Our target was a helix-turn-helix domain-containing protein from Actinomycetota.

Target sequence: MPARFVSIADVAETLSISSRQAYGLVTSGELPAIKVGKSWRIELTELEAYIQRQYADSQARVAAGDFGDEDER

Starting nanobody, numbered sequentially along the chain: QVQLQESGGGLVQAGGSLRLSCAASGNISSIVLTGWYRQAPGKERELVASIFSSGSTYYADSVKGRFTISRDNAKNTVYLQMNSLKPEDTAVYYCAALVARPSGDSDYTFRLKRYWGQGTQVTVSS

This is the structural model for those sequences.
């Protein structure tokens, strides 16, 4: 299967966090990604692994957490 | 475009069982994660269980050991088997799918979109 990449905006929407928070996950290395020119690319397998790690760490602290997917205002 | 249809909800006595079904249609090969959420009156929607395209599963602590999520790829259907039901499980249950669609930038770039079903009511009486 060829690799599938998404943007920081997609990460932010998926995790229900701000774009700034998603950018921080990428630049800190918590969410492995590659930079192509000025754009970050996150492989879907890495996003899946990140989500699985957050579920596994639910008893501790998780980066995604306080907002529901549908709650905006 | 992905459409999700939930079924299998209903009224059941405490201790009983139900199996919810989420049938997916449309561009289903692009689904990367399917989950069950629930929303009780006056409460926020919460994730109950999810299954990745890889087969990995997640369960909320409140349902571990009682609920099982599974997938039948031939029918494009995700199931939630709910056993040992309690009155606090009463809620509208929603199926949601996270879909990766080509973005058009290259053969390797995608956009993620979440699709929701209409919900199915589960009521657990004492």
């Amino acid at each position: 299967m060829p690799a599938r990449f998404v943007s920081i905006a997609d990460v932010a929407e998926t995790l229900s966090i701000s774009s700034r928070q998603a950018y921080g996950l990428v630049t800190s290395g918590e969410l492995p990604a590659i930079k192509v020119g000025k754009s970050w690319r996150i492989e879907l397998t890495e996003l899946e692994a990140y989500i699985q790690r957050q579920y596994a760490d639910s008893q501790a602290r998780v980066a995604a957490g306080d907002f529901g997917d549908e709650d905006e205002r | 475009q992905v459409q999700l249809q939930e079924s299998g909800g209903g009224l059941v006595q405490a201790g009983g069982s139900l199996r919810l079904s989420c049938a997916a249609s449309g561009n289903i090969s692009s689904i990367v994660l399917t989950g069950w959420y629930r929303q009780a009156p006056g409460k926020e929607r919460e994730l109950v269980a999810s299954i990745f395209s890889s087969g990995s599963t997640y369960y909320a602590d409140s349902v571990k050991g009682r609920f099982t999520i599974s997938r039948d790829n031939a029918k494009n259907t995700v199931y939630l088997q709910m056993n040992s039901l309690k009155p606090e499980d009463t809620a509208v249950y929603y199926c949601a799918a996270l879909v990766a669609r080509p973005s058009g930038d290259s053969d390797y770039t995608f956009r993620l979109k979440r699709y929701w079903g209409q919900g199915t009511q589960v009521t657990v009486s004492s």

Every structure and binding effect here was predicted, not measured.

## Step 1: Y108N

We began with Y108N in the binder's CDR3. Tyr108 lay against target Pro2 and Phe5, with a backbone-to-backbone hydrogen bond to Phe5. The predicted outcome was an essentially unchanged complex, so the starting design remained the parent, our best so far. Asn108 lost the packing but kept the bond, suggesting that the ring was dispensable.

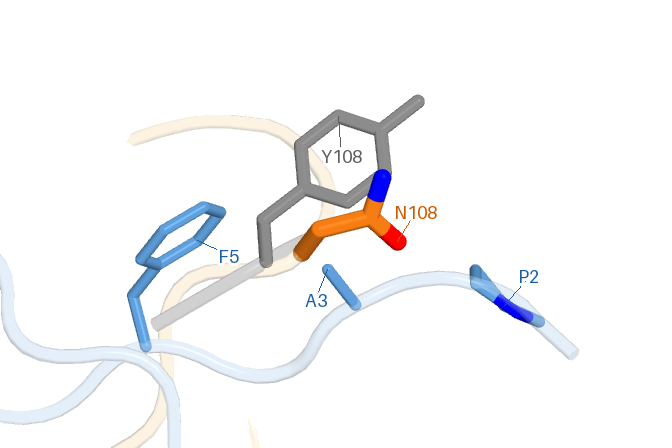
Y108N beside target Pro2, Ala3 and Phe5, with the old side chain gray, the new one orange and target residues blue. In every panel, a dashed line is a polar contact in that particular model; the description keeps to bonds found in a majority of the models.

## Step 2: V32A

Next came V32A in CDR1, where Val32 only grazed target Arg4 and Leu44. Honestly, the mutant looked like a setback in the prediction, and it was dropped. No reliable binding pose emerged; perhaps even valine's light touch helped seat the binder.

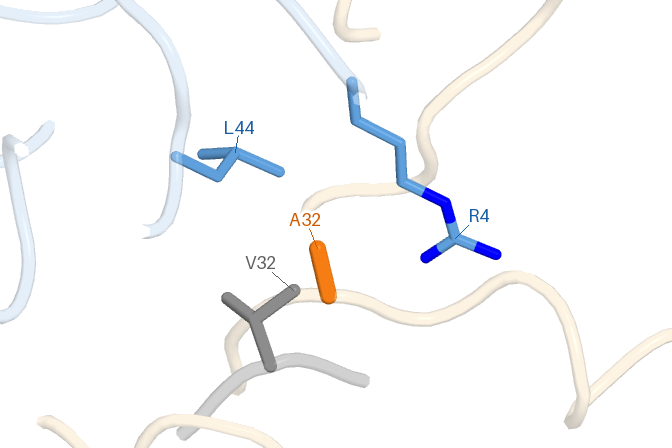
V32A near target Arg4 and Leu44.

## Step 3: S56Q+L98E+F110I

Binder Ser56 brushed target Glu48 and Gln52, and binder Leu98 brushed Thr14. The binder's Phe110 rested on target Arg4 and paired backbones with Phe5. With S56Q+L98E+F110I, the nanobody was predicted to bind less readily, so the parent stayed. Its placement was uncertain, leaving no contacts to tell us which mutation hurt.

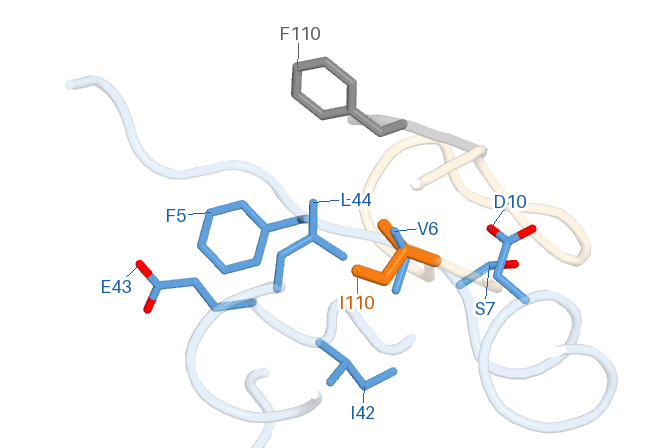
F110I laid onto the parent's pose, near target Phe5, Val6, Asp10 and Leu44.

## Step 4: S54R+Y108K+F110G

Binder Ser54 hydrogen-bonded to target Glu48, while CDR3's Tyr108 and Phe110 both held the backbone of target Phe5. The sequence containing S54R+Y108K+F110G was predicted to bind more loosely and was set aside. It found no convincing pose. Glycine may have slackened the paired backbone, though its effect was not isolated.

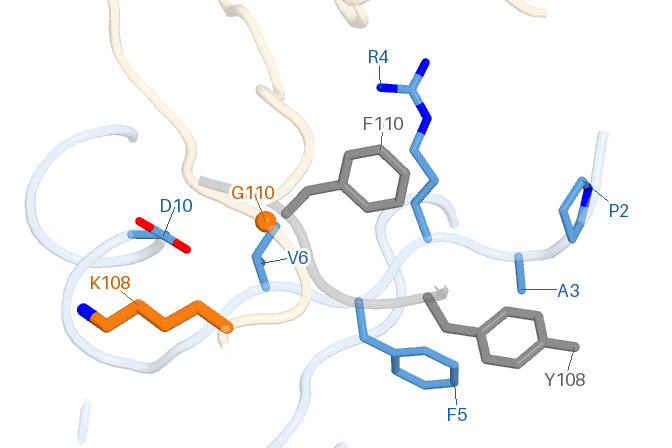
Y108K+F110G beside target Pro2, Arg4 and Phe5.

## Step 5: S50D+F52M

In CDR2, Ser50 just reached target Tyr55, and Phe52 lay across the target helix bearing Glu48, Ile51, Gln52 and Tyr55. Seemingly, the S50D+F52M variant's predicted affinity was lower than that of the parent, which stayed. No dependable pose appeared. Methionine may have covered the helix less well, or aspartate's charge may have been unwelcome.

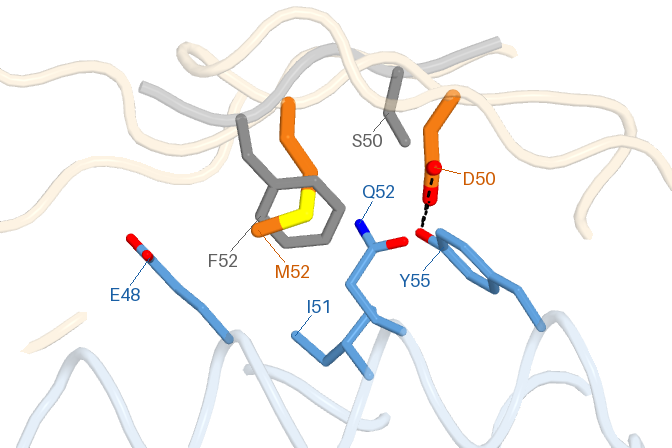
S50D+F52M against target Glu48, Ile51, Gln52 and Tyr55.

## Step 6: V32F+S56G

Binder Val32 skimmed target Arg4 and Leu44, as binder Ser56 did Glu48 and Gln52. The predicted outcome of V32F+S56G was a greatly stabilized complex, and this became the parent.

Phe32 nestled against target Leu44, Leu47 and Glu48, while binder Gly56 grazed Gln52. The pose shifted: binder Ser30 gained a hydrogen bond to target Arg4, and the binder's own Leu47 left target Tyr55. The ring plausibly covered a hydrophobic patch that valine could hardly reach, although glycine may also have contributed.

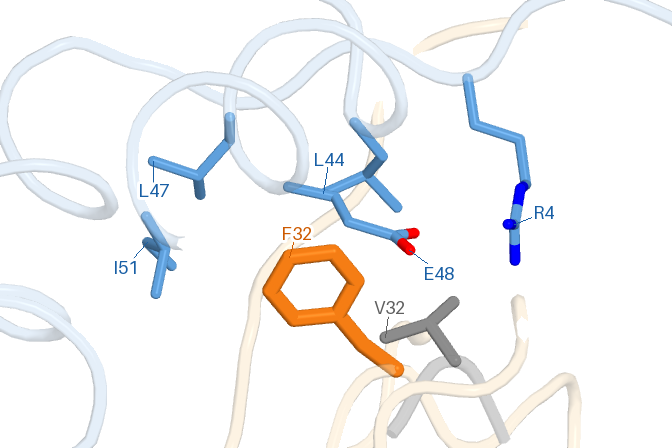
V32F among target Arg4, Leu44, Leu47, Glu48 and Ile51.

## Step 7: L33I+T34G+L112R

CDR1's Leu33 and Thr34 made no lasting target contact. CDR3's Leu112 sat against target Val6 and Leu44, its backbone hydrogen-bonded to Asp10. Frankly, the modelled L33I+T34G+L112R mutant looked like a long stride backward and was discarded. No pose could be trusted. Arginine probably suited the hydrophobic site poorly, and the other mutations might have disturbed CDR1.

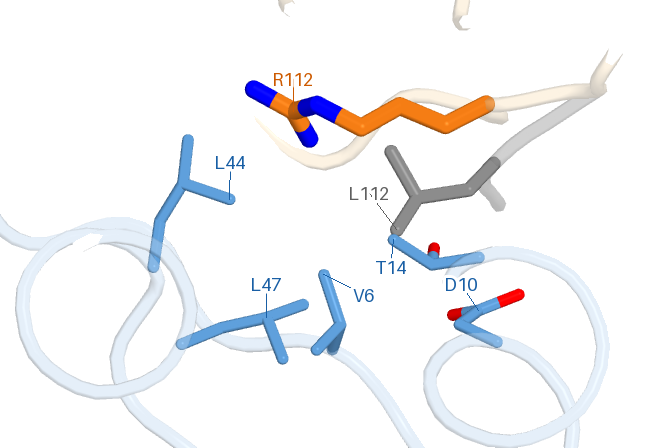
L112R near target Val6, Asp10 and Leu44.

## Step 8: S54N+R114N

Binder Ser54 hydrogen-bonded to target Glu48, and binder Arg114 lightly touched Glu13 and Thr14. Carrying S54N+R114N, the nanobody was expected to bind far less readily, so the parent held.

Asn54 made hydrogen bonds to target Glu48 and Gln52, and binder Ser53 also bonded to Glu48. But Asn114 had no stable contact, and binder Ser30 and Thr109 let go of target Arg4 and Arg41, respectively. These mixed changes did not clearly explain so large a loss.

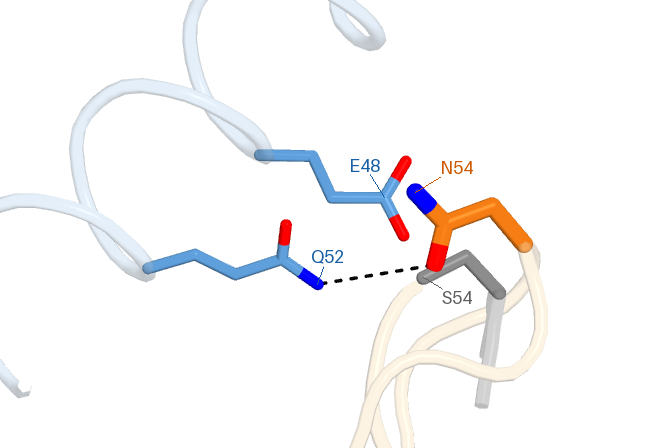
S54N beside target Glu48 and Gln52.

## Step 9: F32I+L98I+Y108V

Binder Phe32 covered target Leu44, Leu47 and Glu48; in CDR3, Leu98 met target Thr14, and Tyr108 met Pro2 and Phe5. The sequence containing F32I+L98I+Y108V bound far more loosely in the prediction and was dropped. Its position was unresolved. Losing the Phe32 ring was a plausible cause, but we could not separate the mutations.

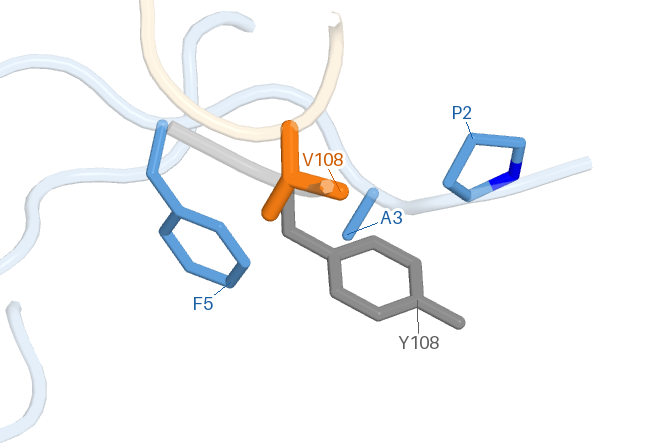
Y108V beside target Pro2, Ala3 and Phe5.

## Step 10: Y108D+F110Y+R114I

In CDR3, Tyr108 leaned on target Pro2 and Phe5, Phe110 leaned on Arg4, and Arg114 grazed Glu13 and Thr14. The Y108D+F110Y+R114I variant's computed affinity appeared lower, and the parent remained.

Both backbone bonds to target Phe5 survived, Tyr110 still met target Arg4, and Asp108 formed a salt bridge with target Arg41. Target Pro2 lost its partner, however, and binder Ile114 made no steady contact. Perhaps the bridge could not repay those losses.

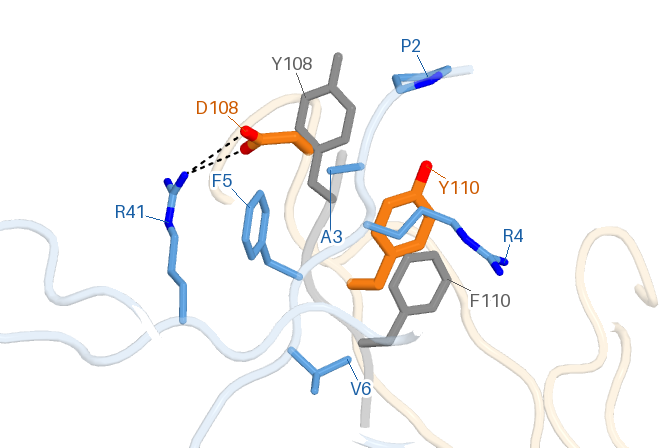
Y108D+F110Y near target Pro2, Arg4, Phe5 and Arg41.

## Step 11: Y108S

Here Y108S alone removed the binder ring that lay on target Pro2 and Phe5. The computed outcome was a complex about as stable as before, and the parent was kept. Ser108 preserved the backbone bond to Phe5, while binder Arg114 gained a hydrogen bond to the backbone of target Glu13. As with asparagine, the backbone seemed to matter more than the side chain.

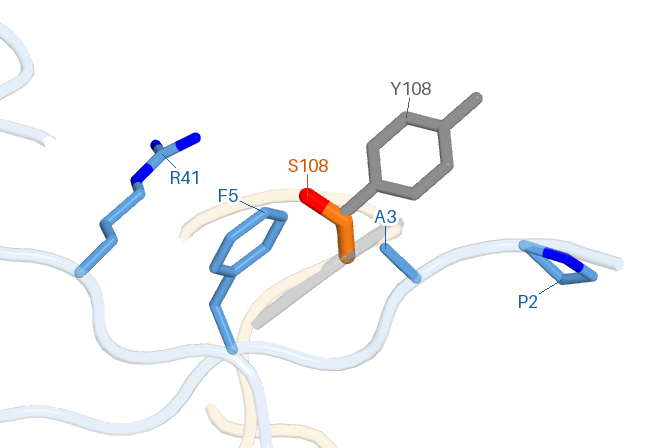
Y108S near target Pro2, Ala3, Phe5 and Arg41.

## Step 12: L112A

L112A shortened the binder leucine that touched target Val6 and Leu44 and bonded through its backbone to Asp10. Honestly, the modelled mutant looked like a major setback, and it went no further. It had no credible pose. This lone mutation pointed to the side chain itself: alanine was presumably too small to fill the hydrophobic site.

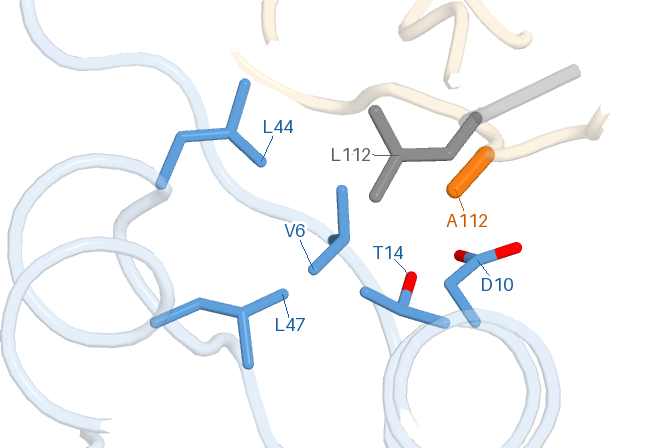
L112A among target Val6, Asp10, Thr14, Leu44 and Leu47.

## Step 13: S53D

Ser53 in CDR2 had no persistent target contact. With S53D, the binder was predicted to bind more readily, and it became the parent.

Asp53 formed a salt bridge with target Arg4, which apparently outweighed sitting near the like charge of target Glu48. Binder Tyr58 and Tyr59 reached target Gln59, and binder Leu47 returned to Tyr55. Meanwhile, binder Ser30 lost its bond to Arg4, and binder Leu112 its packing against Leu44.

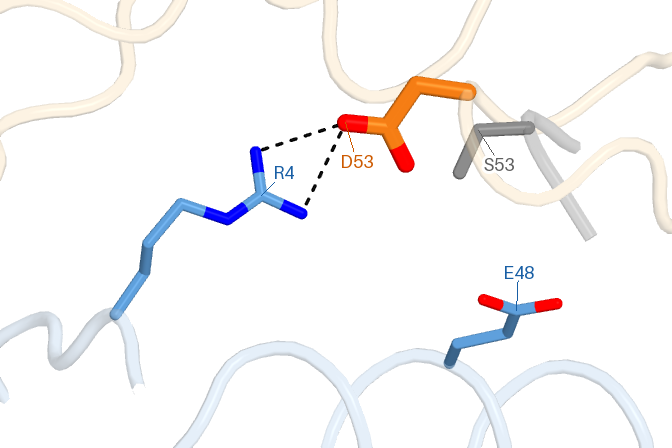
S53D with target Arg4 and Glu48.

## Step 14: F32I+A100V+T109W

Binder Phe32 lay on target Leu44, Leu47 and Glu48. In CDR3, Ala100 had no regular partner and Thr109 met target Arg41. The sequence containing F32I+A100V+T109W was modelled as binding far more loosely and was rejected.

In a shifted pose, Val100 reached target Leu44 and Trp109 covered target Phe5 and Arg41. Yet Ile32 merely brushed target Glu48, and binder Asp53 lost its salt bridge. Both variants carrying F32I had now fared badly, suggesting, without proving, that the ring mattered.

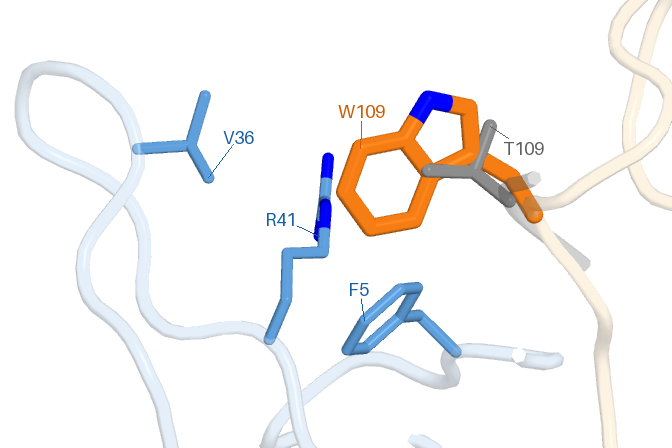
T109W beside target Phe5, Val36 and Arg41.

## Step 15: Y58T+D107E+T109F

CDR2's Tyr58 rested on target Tyr55 and Gln59. In CDR3, Asp107 had no steady contact and Thr109 touched target Arg41. Seemingly, the Y58T+D107E+T109F variant's predicted affinity was higher than the parent's, and it took over.

Phe109 spanned target Phe5, Val36 and Arg41, binder Thr58 kept Tyr55, and Glu107 remained unengaged. As the pose shifted, binder Lys64, Tyr108 and Leu112 picked up target Gln59, Ala3 and Leu44, respectively, while some contacts with target Tyr55 and Gln52 disappeared. Broader nonpolar packing by Phe109 was a plausible contributor, though it was never tried alone.

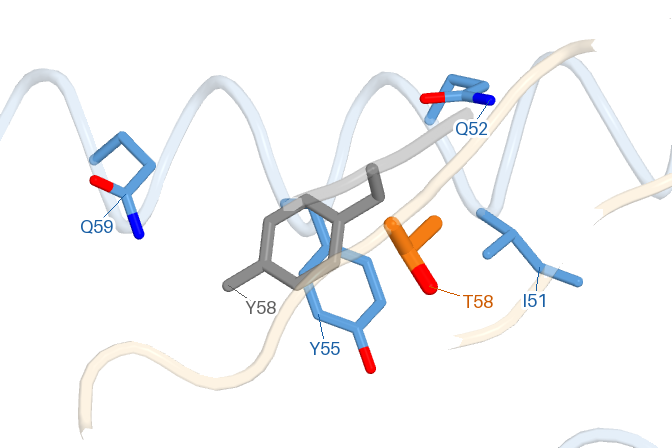
Y58T near target Ile51, Gln52, Tyr55 and Gln59.

## Step 16: T58N+F109E

Binder Thr58 touched target Tyr55, and binder Phe109 covered Phe5, Val36 and Arg41. The predicted outcome of T58N+F109E was a strongly destabilized complex, so the parent stood.

Asn58 still met Tyr55, but binder Thr57 lost a backbone hydrogen bond to target Gln52, and binder Lys64 its packing against Gln59. Glu109 exchanged the ring's packing for a salt bridge with target Arg41, probably a poor trade on a partly hydrophobic surface.

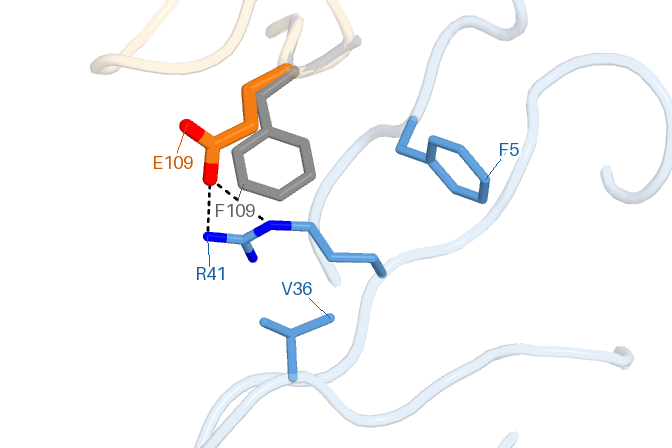
F109E beside target Phe5, Val36 and Arg41.

## Step 17: F32P+L112F

Binder Phe32 lay against target Leu44 and Leu47, and binder Leu112 against Val6, Asp10 and Leu44. Frankly, the F32P+L112F mutant looked far worse in the prediction and was not kept. No well-defined pose emerged. Proline may have distorted CDR1 while removing its packing, and phenylalanine may have crowded the leucine's site.

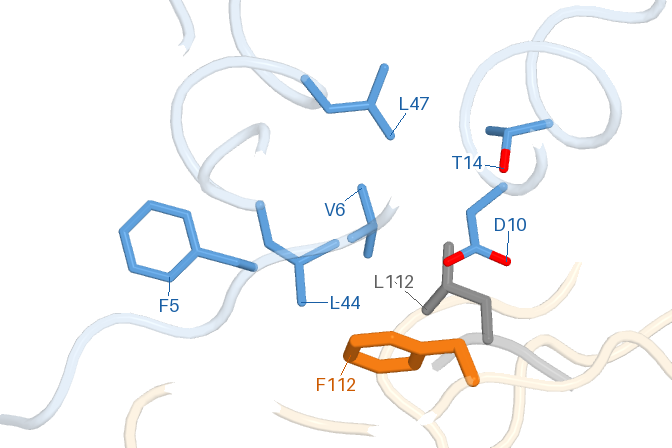
L112F among target Val6, Asp10, Thr14 and Leu44.

## What the predictions favored

The best design carried V32F+S53D+S56G+Y58T+D107E+T109F and was predicted to bind far better than the start, with a confidently modelled interface.

Final sequence: QVQLQESGGGLVQAGGSLRLSCAASGNISSIFLTGWYRQAPGKERELVASIFDSGGTTYADSVKGRFTISRDNAKNTVYLQMNSLKPEDTAVYYCAALVARPSGDSEYFFRLKRYWGQGTQVTVSS

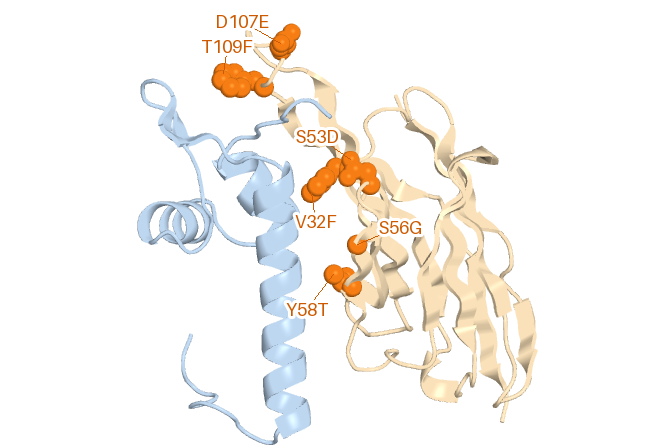
The final complex, with the target pale blue, the binder pale orange and side chains that differ from the start as orange spheres.

So what did this target want? The predictions favored hydrophobic cover around target Leu44, from an aromatic ring at binder position 32 and leucine at 112. They favored backbone pairing with target Phe5 through binder positions 108 and 110. Position 108 tolerated asparagine or serine, while the best design had phenylalanine at both 109 and 110.

In CDR2, they favored Phe52 against the target helix, Ser54 bonded to target Glu48, and aspartate at 53 facing target Arg4. The preferences at binder positions 52, 54, 109 and 110, and for the ring at 32, were less certain because they rested on combined mutations.

The things to avoid, by these predictions, were shrinking binder residue 32 or 112 and, more tentatively, giving up aromatic packing at 109 for a salt bridge with target Arg41.